Mutating a nanobody against a Flavobacterium DUF4907 protein

The starting design was a 123-residue nanobody that sat on its target, a DUF4907 domain-containing protein from Flavobacterium, through CDR2, the adjoining framework and CDR3.

Target: MFLFVSCNKAESFKVQSLKTNSGWGYTISKDDKIIIKQTVIPVISDNKSFKTEKEALSVGNLVLQKLKDDLSPTVTKKDLFLLAIKT

Starting nanobody: QLQLQESGPGLVKPSETLSLTCTVSGGSVSTEGYGWGWIRQPPGKGLEWIGHINSTAITSYNPSLENRVTISVDTSKNQFSLKLSSVTAADTAVYYCARFLIRSYYRRYLDYRGQGTLVTVSS

A model of the two together, with the target as the first chain:
Amino acid sequence: MFLFVSCNKAESFKVQSLKTNSGWGYTISKDDKIIIKQTVIPVISDNKSFKTEKEALSVGNLVLQKLKDDLSPTVTKKDLFLLAIKT
Amino acid sequence: QLQLQESGPGLVKPSETLSLTCTVSGGSVSTEGYGWGWIRQPPGKGLEWIGHINSTAITSYNPSLENRVTISVDTSKNQFSLKLSSVTAADTAVYYCARFLIRSYYRRYLDYRGQGTLVTVSS
Repeated sequence: MFLFVSCNKAESFKVQSLKTNSGWGYTISKDDKIIIKQTVIPVISDNKSFKTEKEALSVGNLVLQKLKDDLSPTVTKKDLFLLAIKT
Repeated sequence: QLQLQESGPGLVKPSETLSLTCTVSGGSVSTEGYGWGWIRQPPGKGLEWIGHINSTAITSYNPSLENRVTISVDTSKNQFSLKLSSVTAADTAVYYCARFLIRSYYRRYLDYRGQGTLVTVSS
């Protein structure tokens, strides 16, 4: 098993909305370089984006919190339910 | 047994887009808990993580590649892909597709990789 580990300091993170062909997504940047992007809701909507900018940002902020807590940057069905994301 | 096989052109002109596909057999790209992505090794240098996509449609990138990376998945073909735009000679490397066990953005464990394919950027 190969491990990639990097030293981290308090970092400047930004969540930004991203307009897509079918709606909205988000990016997370560290020092103005994109490190995470999501443009598709992970539930059964085949390649469908979030319907509103507010929904995309709410999920992006959740993923940012997971990143800050050194957790896997995932969005579960339970997460979408608790954030009231329309799927 | 899980197997990963890279395919794509071995020669790319500067300023163009490097494009590779990884075909997965013996497992599914939809499996939770894993990232599917790419590493590379330039001549005489160490391995460099490029990025990966997880089962919740979130892509993670090495910021040193400055937004030049696109990773996508085609679940119907059990494949995932790499596009690296605006290549230069510095992008010449052996490219490996890989499955990662993802603990966090910063803690990635290489689980399986392909044989690798040399991509040369030639002016």

All structures and binding effects here were predicted by computation, and none was measured. Numbering is sequential along each chain and follows no antibody scheme.

In CDR2, T59 and Y61 paired backbones with target strand residues K37 and I35, while N54, T56 and I58 met the target loop P73–V75. Framework residues P63, E66 and N67 rested against target K33–I35. In CDR3, Y105 lay between target I35, I36 and the helix residue L67, while R103, S104 and R107 held the target loop D70–S72. Each variant was made from the best design so far, called the template.

1. R107L replaced a CDR3 arginine that formed a salt bridge with target D70 and hydrogen-bonded to its backbone. Predicted affinity decreased sharply, and the nanobody could not be placed reliably. Leucine can make neither interaction, which probably explains the loss.

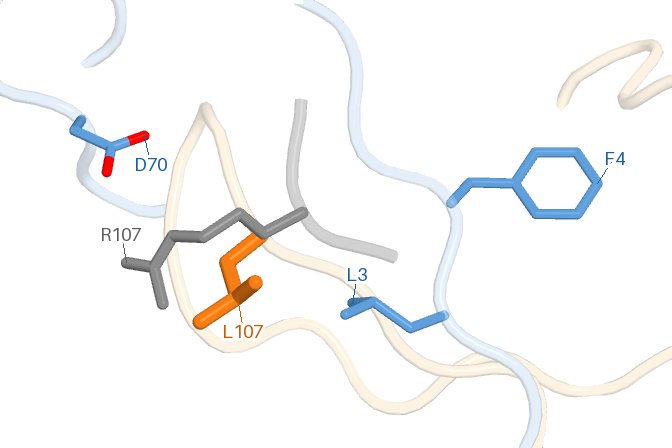
R107L laid onto the template's pose, with the old side chain gray, the new one orange and target L3, F4 and D70 blue. Dashes in these pictures mark polar contacts in a single prediction; the text follows the consensus of the predictions, so the two can differ.

2. Y109T shortened a CDR3 residue with no persistent target contact. Computed binding went down steeply, leaving the pose uncertain. The contacts offered no explanation, though the ring may have supported the loop.

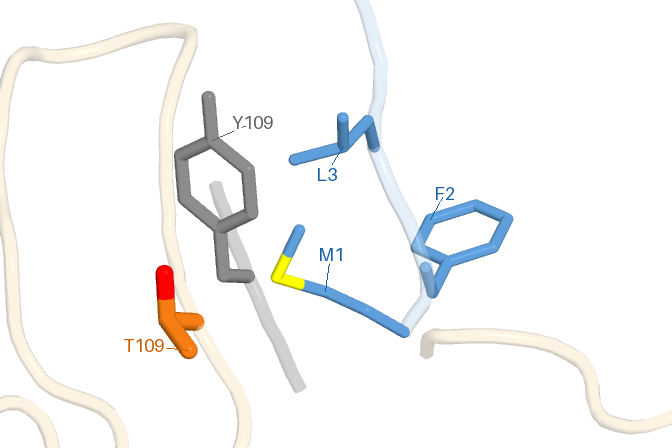
Y109T beside target M1, F2 and L3.

3. L110S put a small polar residue at the next CDR3 position, which also lacked a steady partner. It was predicted to be strongly deleterious, and no convincing complex emerged. An indirect effect on loop shape is possible.

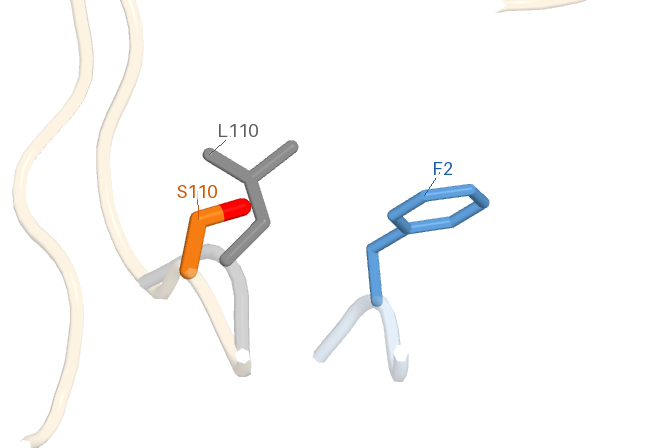
L110S laid onto the template's pose, near target F2.

4. Y106V exchanged a CDR3 tyrosine that only grazed target F13 and K30. The variant came out far behind in the prediction, without a dependable pose. Such faint contacts hardly account for so large a loss.

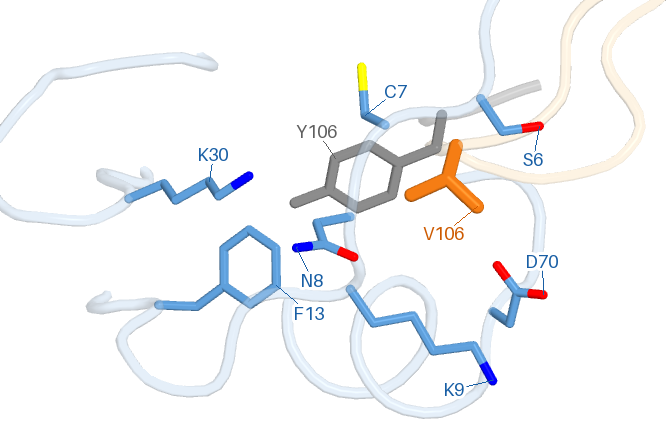
Y106V with target S6, N8, F13, K30 and D70.

5. T59A trimmed the CDR2 residue whose backbone paired with target K37. Computed binding went up, and this variant became the template. Alanine kept the backbone bond, and binder Y61 gained packing against target K37. The threonine side chain was apparently dispensable, and removing it may have let its neighbours settle closer.

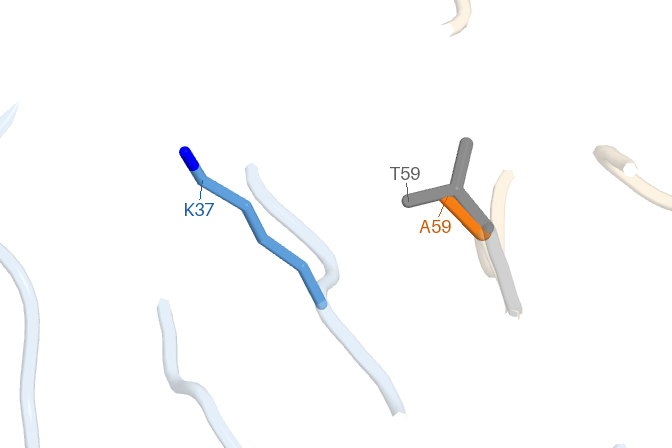
T59A opposite target K37.

6. S60L and Y106L changed a CDR2 serine that brushed target I35, I36 and P73, and the CDR3 tyrosine, now resting on target L67. Predicted affinity decreased, so neither was kept. L60 packed against target I35 and I36, while L106 contacted target D70 and bonded to it through its own backbone. Binder T56 also traded its bond to target Q38 for one to V43. The new packing may have come at a cost to CDR2's fit, but neither mutation was isolated.

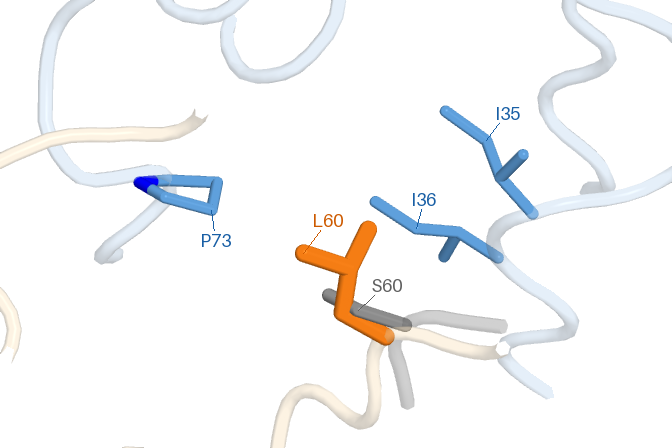
S60L beside target I35, I36 and P73.

7. T56S and A59I came together in CDR2. T56 had hydrogen-bonded to target Q38 and V75 and packed against P42, T74 and V75, while A59 paired with target K37. The combination was predicted to be neutral and was not adopted. Both new residues retained those contacts, although target I34 lost binder N67 and gained Y61. Serine's hydroxyl probably preserved the essential feature of threonine.

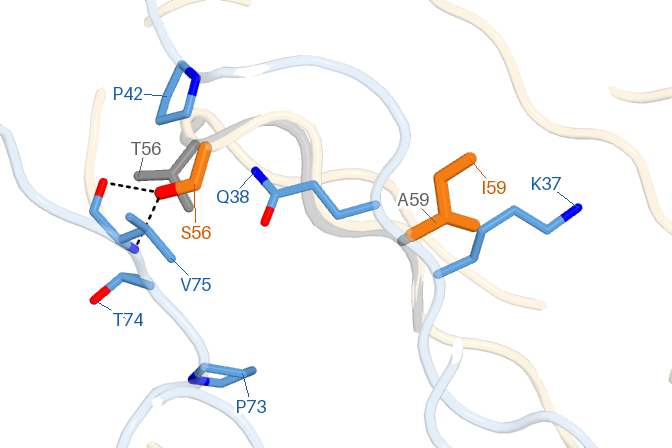
T56S and A59I with target K37, Q38, P42, T74 and V75.

8. A57I enlarged a CDR2 alanine lying against target V40. It was predicted to be beneficial and joined T59A in the template. I57 reached target S45, and its backbone bonded to target Q38. Binder T56 shifted to pair with target V43 and binder I58 gained target I36 and P42, while the bond from A59 to target K37 disappeared. The larger side chain seems to have reseated CDR2 with better hydrophobic packing.

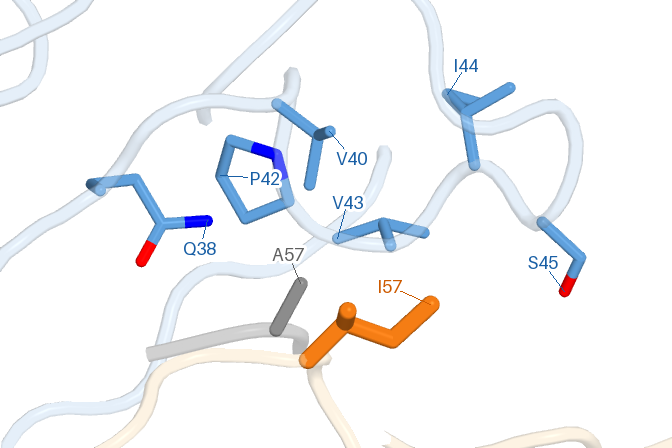
A57I among target Q38, V40, P42, V43 and S45.

9. T56H introduced a ring where threonine paired backbones with target V43, packed against T74 and V75, and bonded to the V75 backbone. Computed binding fell heavily, with no trustworthy placement. Histidine was probably too bulky for the space between these target loops.

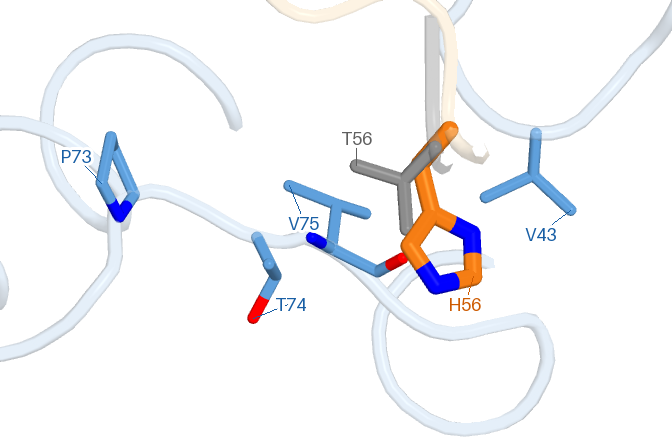
T56H laid onto the template's pose, with target V43 and P73–V75.

10. R108T removed a CDR3 charge that had no regular partner on the target. Predicted affinity was essentially unchanged, and the template kept arginine. Threonine found no partner either, suggesting that this side chain mattered little in that pose, although neighbouring contacts with target D70 and L71 rearranged.

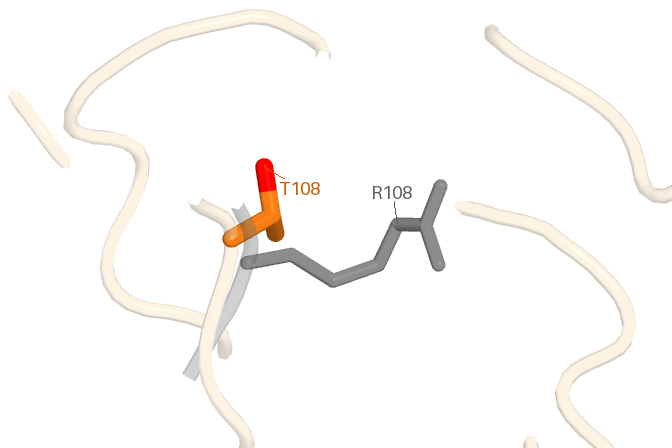
R108T, with no target residue close enough to draw.

11. S60N placed an amide where serine lightly touched target I35, I36 and P73. It was predicted to be highly deleterious, and the binding mode became uncertain. A larger polar group would probably struggle to replace its bonds to water beside these nonpolar side chains.

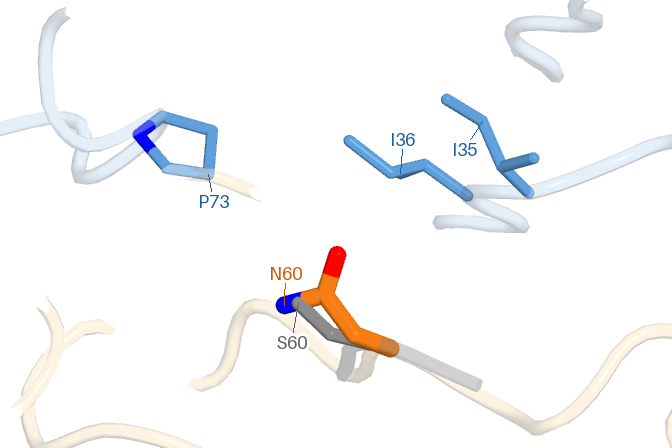
S60N near target I35, I36 and P73.

12. S60G removed that same lightly engaged side chain altogether. Predicted affinity decreased greatly. Glycine still skimmed target I35 and I36, but binder I58, Y61 and Y106 lost their packing against target T74, I35 and K30, respectively. Added backbone flexibility may have loosened the surrounding interface.

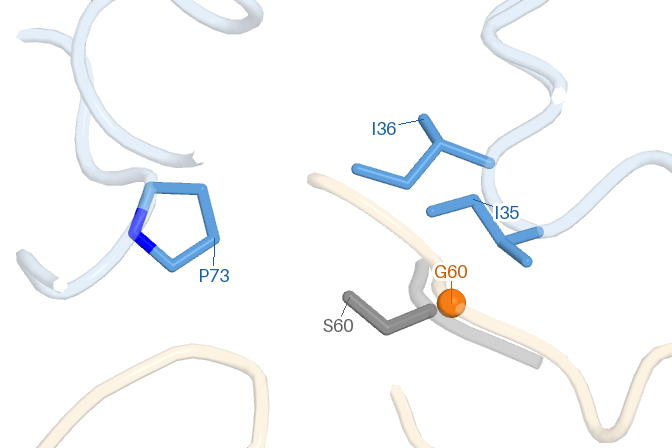
S60G facing target I35, I36 and P73.

13. Y61F took the hydroxyl off the CDR2 tyrosine that lay against target I35 and paired with its backbone. The variant came out level in the prediction and was not carried forward. Phenylalanine kept both interactions and also touched target I34 and K37, with some reshuffling around binder positions 56–58. The hydroxyl appeared unnecessary.

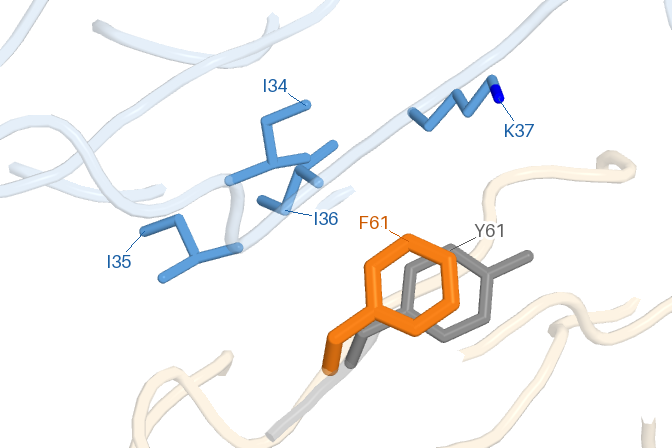
Y61F along target I34–K37.

14. Y61S removed the ring itself from its place against target I35. Computed binding went down sharply. Serine maintained the backbone bond but lost the packing. Taken with the phenylalanine result, this suggests that the strand pairing needed a substantial hydrophobic contact alongside it.

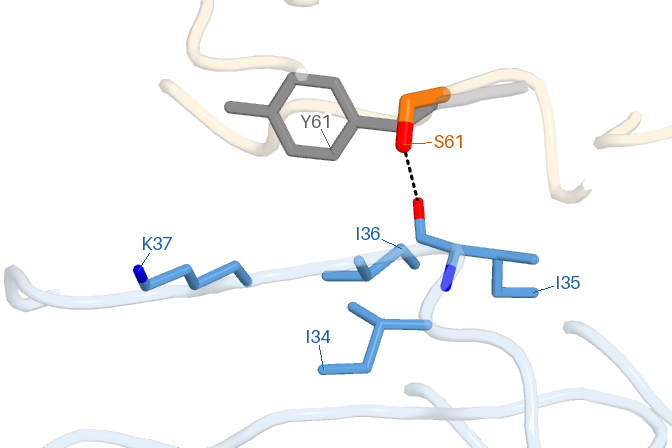
Y61S along target I34–K37.

15. A59I and S60L enlarged adjacent CDR2 residues, the first only glancing off target I35–Q38 and the second off target I35, I36 and P73. The pair came out far behind in the prediction. I59 added no firm contact, L60 packed against target I36 and P73, and binder I58 lost target T74. Both variants containing L60 had fared poorly, so crowding by leucine is plausible, although it was never tested alone.

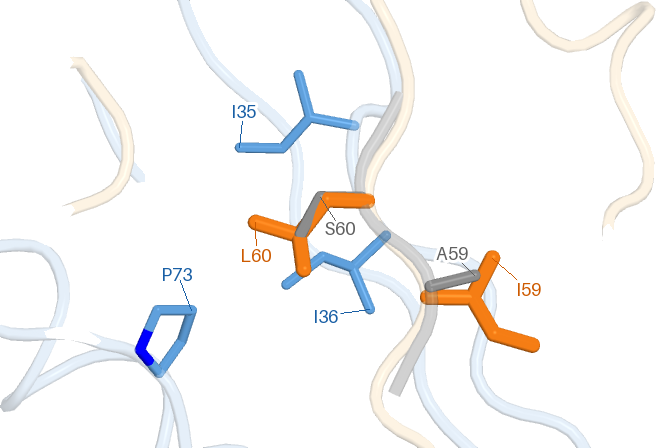
A59I and S60L with target I35, I36 and P73.

16. T56I replaced the threonine held between target V43 and T74–V75 with another beta-branched residue. Predicted affinity dropped steeply, and no reliable pose remained. Isoleucine is larger and lacks a hydroxyl to offer the backbone of target V75, and either difference could have mattered.

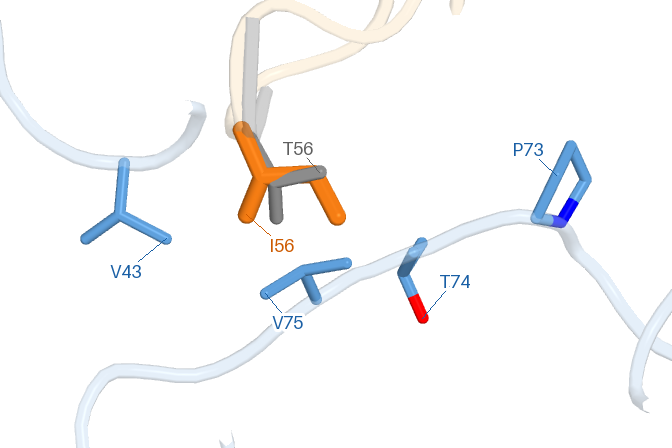
T56I laid onto the template's pose, with target V43 and P73–V75.

17. T56M and Y105F altered that same threonine and the CDR3 tyrosine lying on target I35 and L67. Together they were predicted to be severely deleterious. The pose moved, M56 kept only its packing against target V75, and binder N54 lost its bond to target P73. F105 retained the tyrosine's contacts and added target I36. Methionine is thus the likelier cause, though the two effects were not separated.

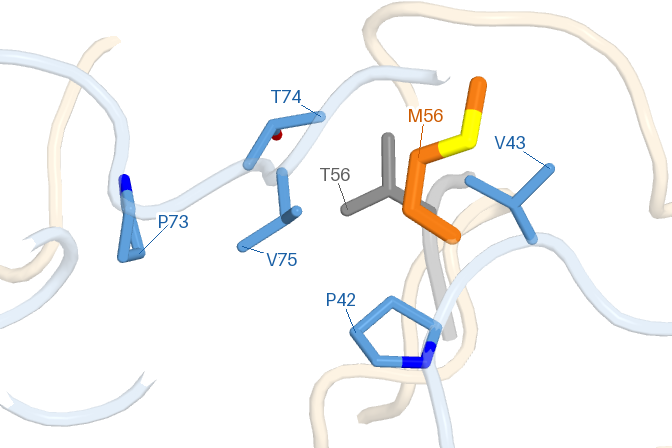
T56M with target P42, V43 and P73–V75.

18. I57G stripped the side chain from the CDR2 residue that touched target S45 and bonded through its backbone to target Q38. Computed binding went far down, and the complex was poorly defined. With isoleucine ahead of both alanine and glycine, bulk and backbone restraint probably helped here.

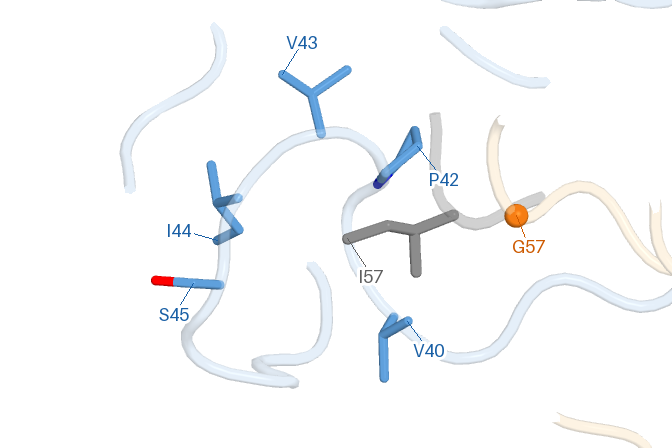
I57G beside target V40 and P42–S45.

19. S60V and Y106T changed the CDR2 serine loosely facing target I35, I36 and P73, and the CDR3 tyrosine, by then packed against target K30. Predicted affinity increased, and both mutations were kept. V60 packed against target I36. T106 paired backbones with target S6, touched S6, N8 and D70, and bonded to D70 through both backbone and side chain. Binder I39, W49 and F100 gained target F4, while R107 lost its bond to the target D70 backbone. Valine may have supplied compact hydrophobic bulk at 60, and threonine a hydroxyl that valine and leucine lacked at 106, but the credit cannot be divided.

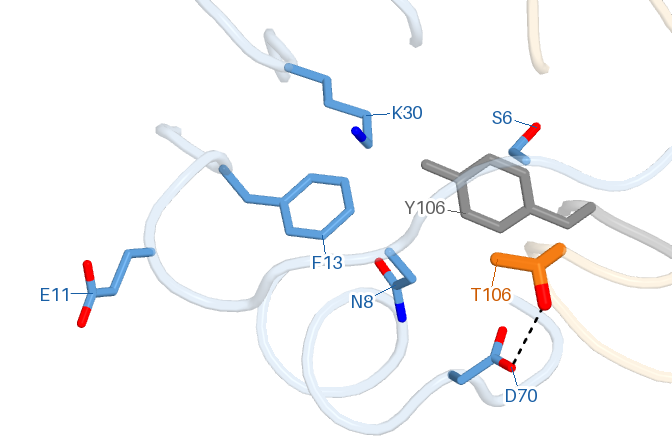
Y106T with target S6, N8, F13, K30 and D70.

This last variant was the best overall, carrying A57I, T59A, S60V and Y106T. It came out far ahead of the starting design in the prediction, with a confidently modelled interface.

Final nanobody: QLQLQESGPGLVKPSETLSLTCTVSGGSVSTEGYGWGWIRQPPGKGLEWIGHINSTIIAVYNPSLENRVTISVDTSKNQFSLKLSSVTAADTAVYYCARFLIRSYTRRYLDYRGQGTLVTVSS

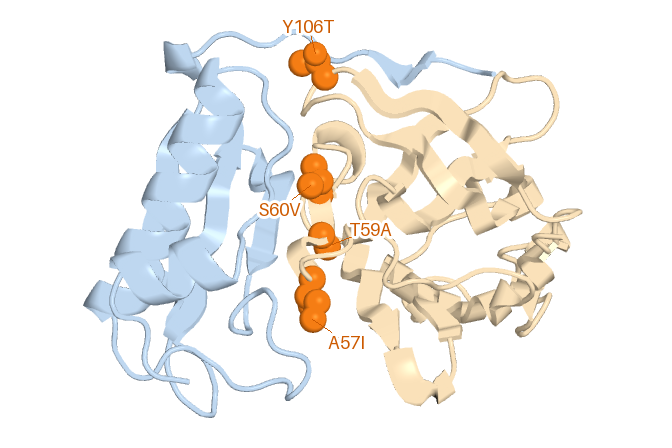
The final complex, with the target pale blue, the nanobody pale orange and the side chains that differ from the start as orange spheres.

Against this target, the predictions favored a CDR2 that paired with the target strand at I35 and reached the loops around V43 and V75. Binder position 56 suited a small hydroxyl-bearing residue, 57 isoleucine, and 61 an aromatic ring. Alanine was preferred to threonine at 59, and valine served at 60, at least in combination with T106.

In CDR3, the favored design placed an aromatic residue at 105 against target I35 and L67, with the hydroxyls of S104 and T106 bonding to target D70. Binder residues 108–110 ran along the target's N-terminal segment, where Y109 covered target M1 and L3, L110 covered target F2, and hydrophobic framework residues helped enclose target F4.

The predictions argued against bulky residues at 56, glycine at 57 or 60, asparagine and probably leucine at 60, valine at 106, and small polar replacements for Y61, Y109 or L110. They also disfavored leucine at 107 in the starting pose, although R107 was no longer among the main contacts in the final complex.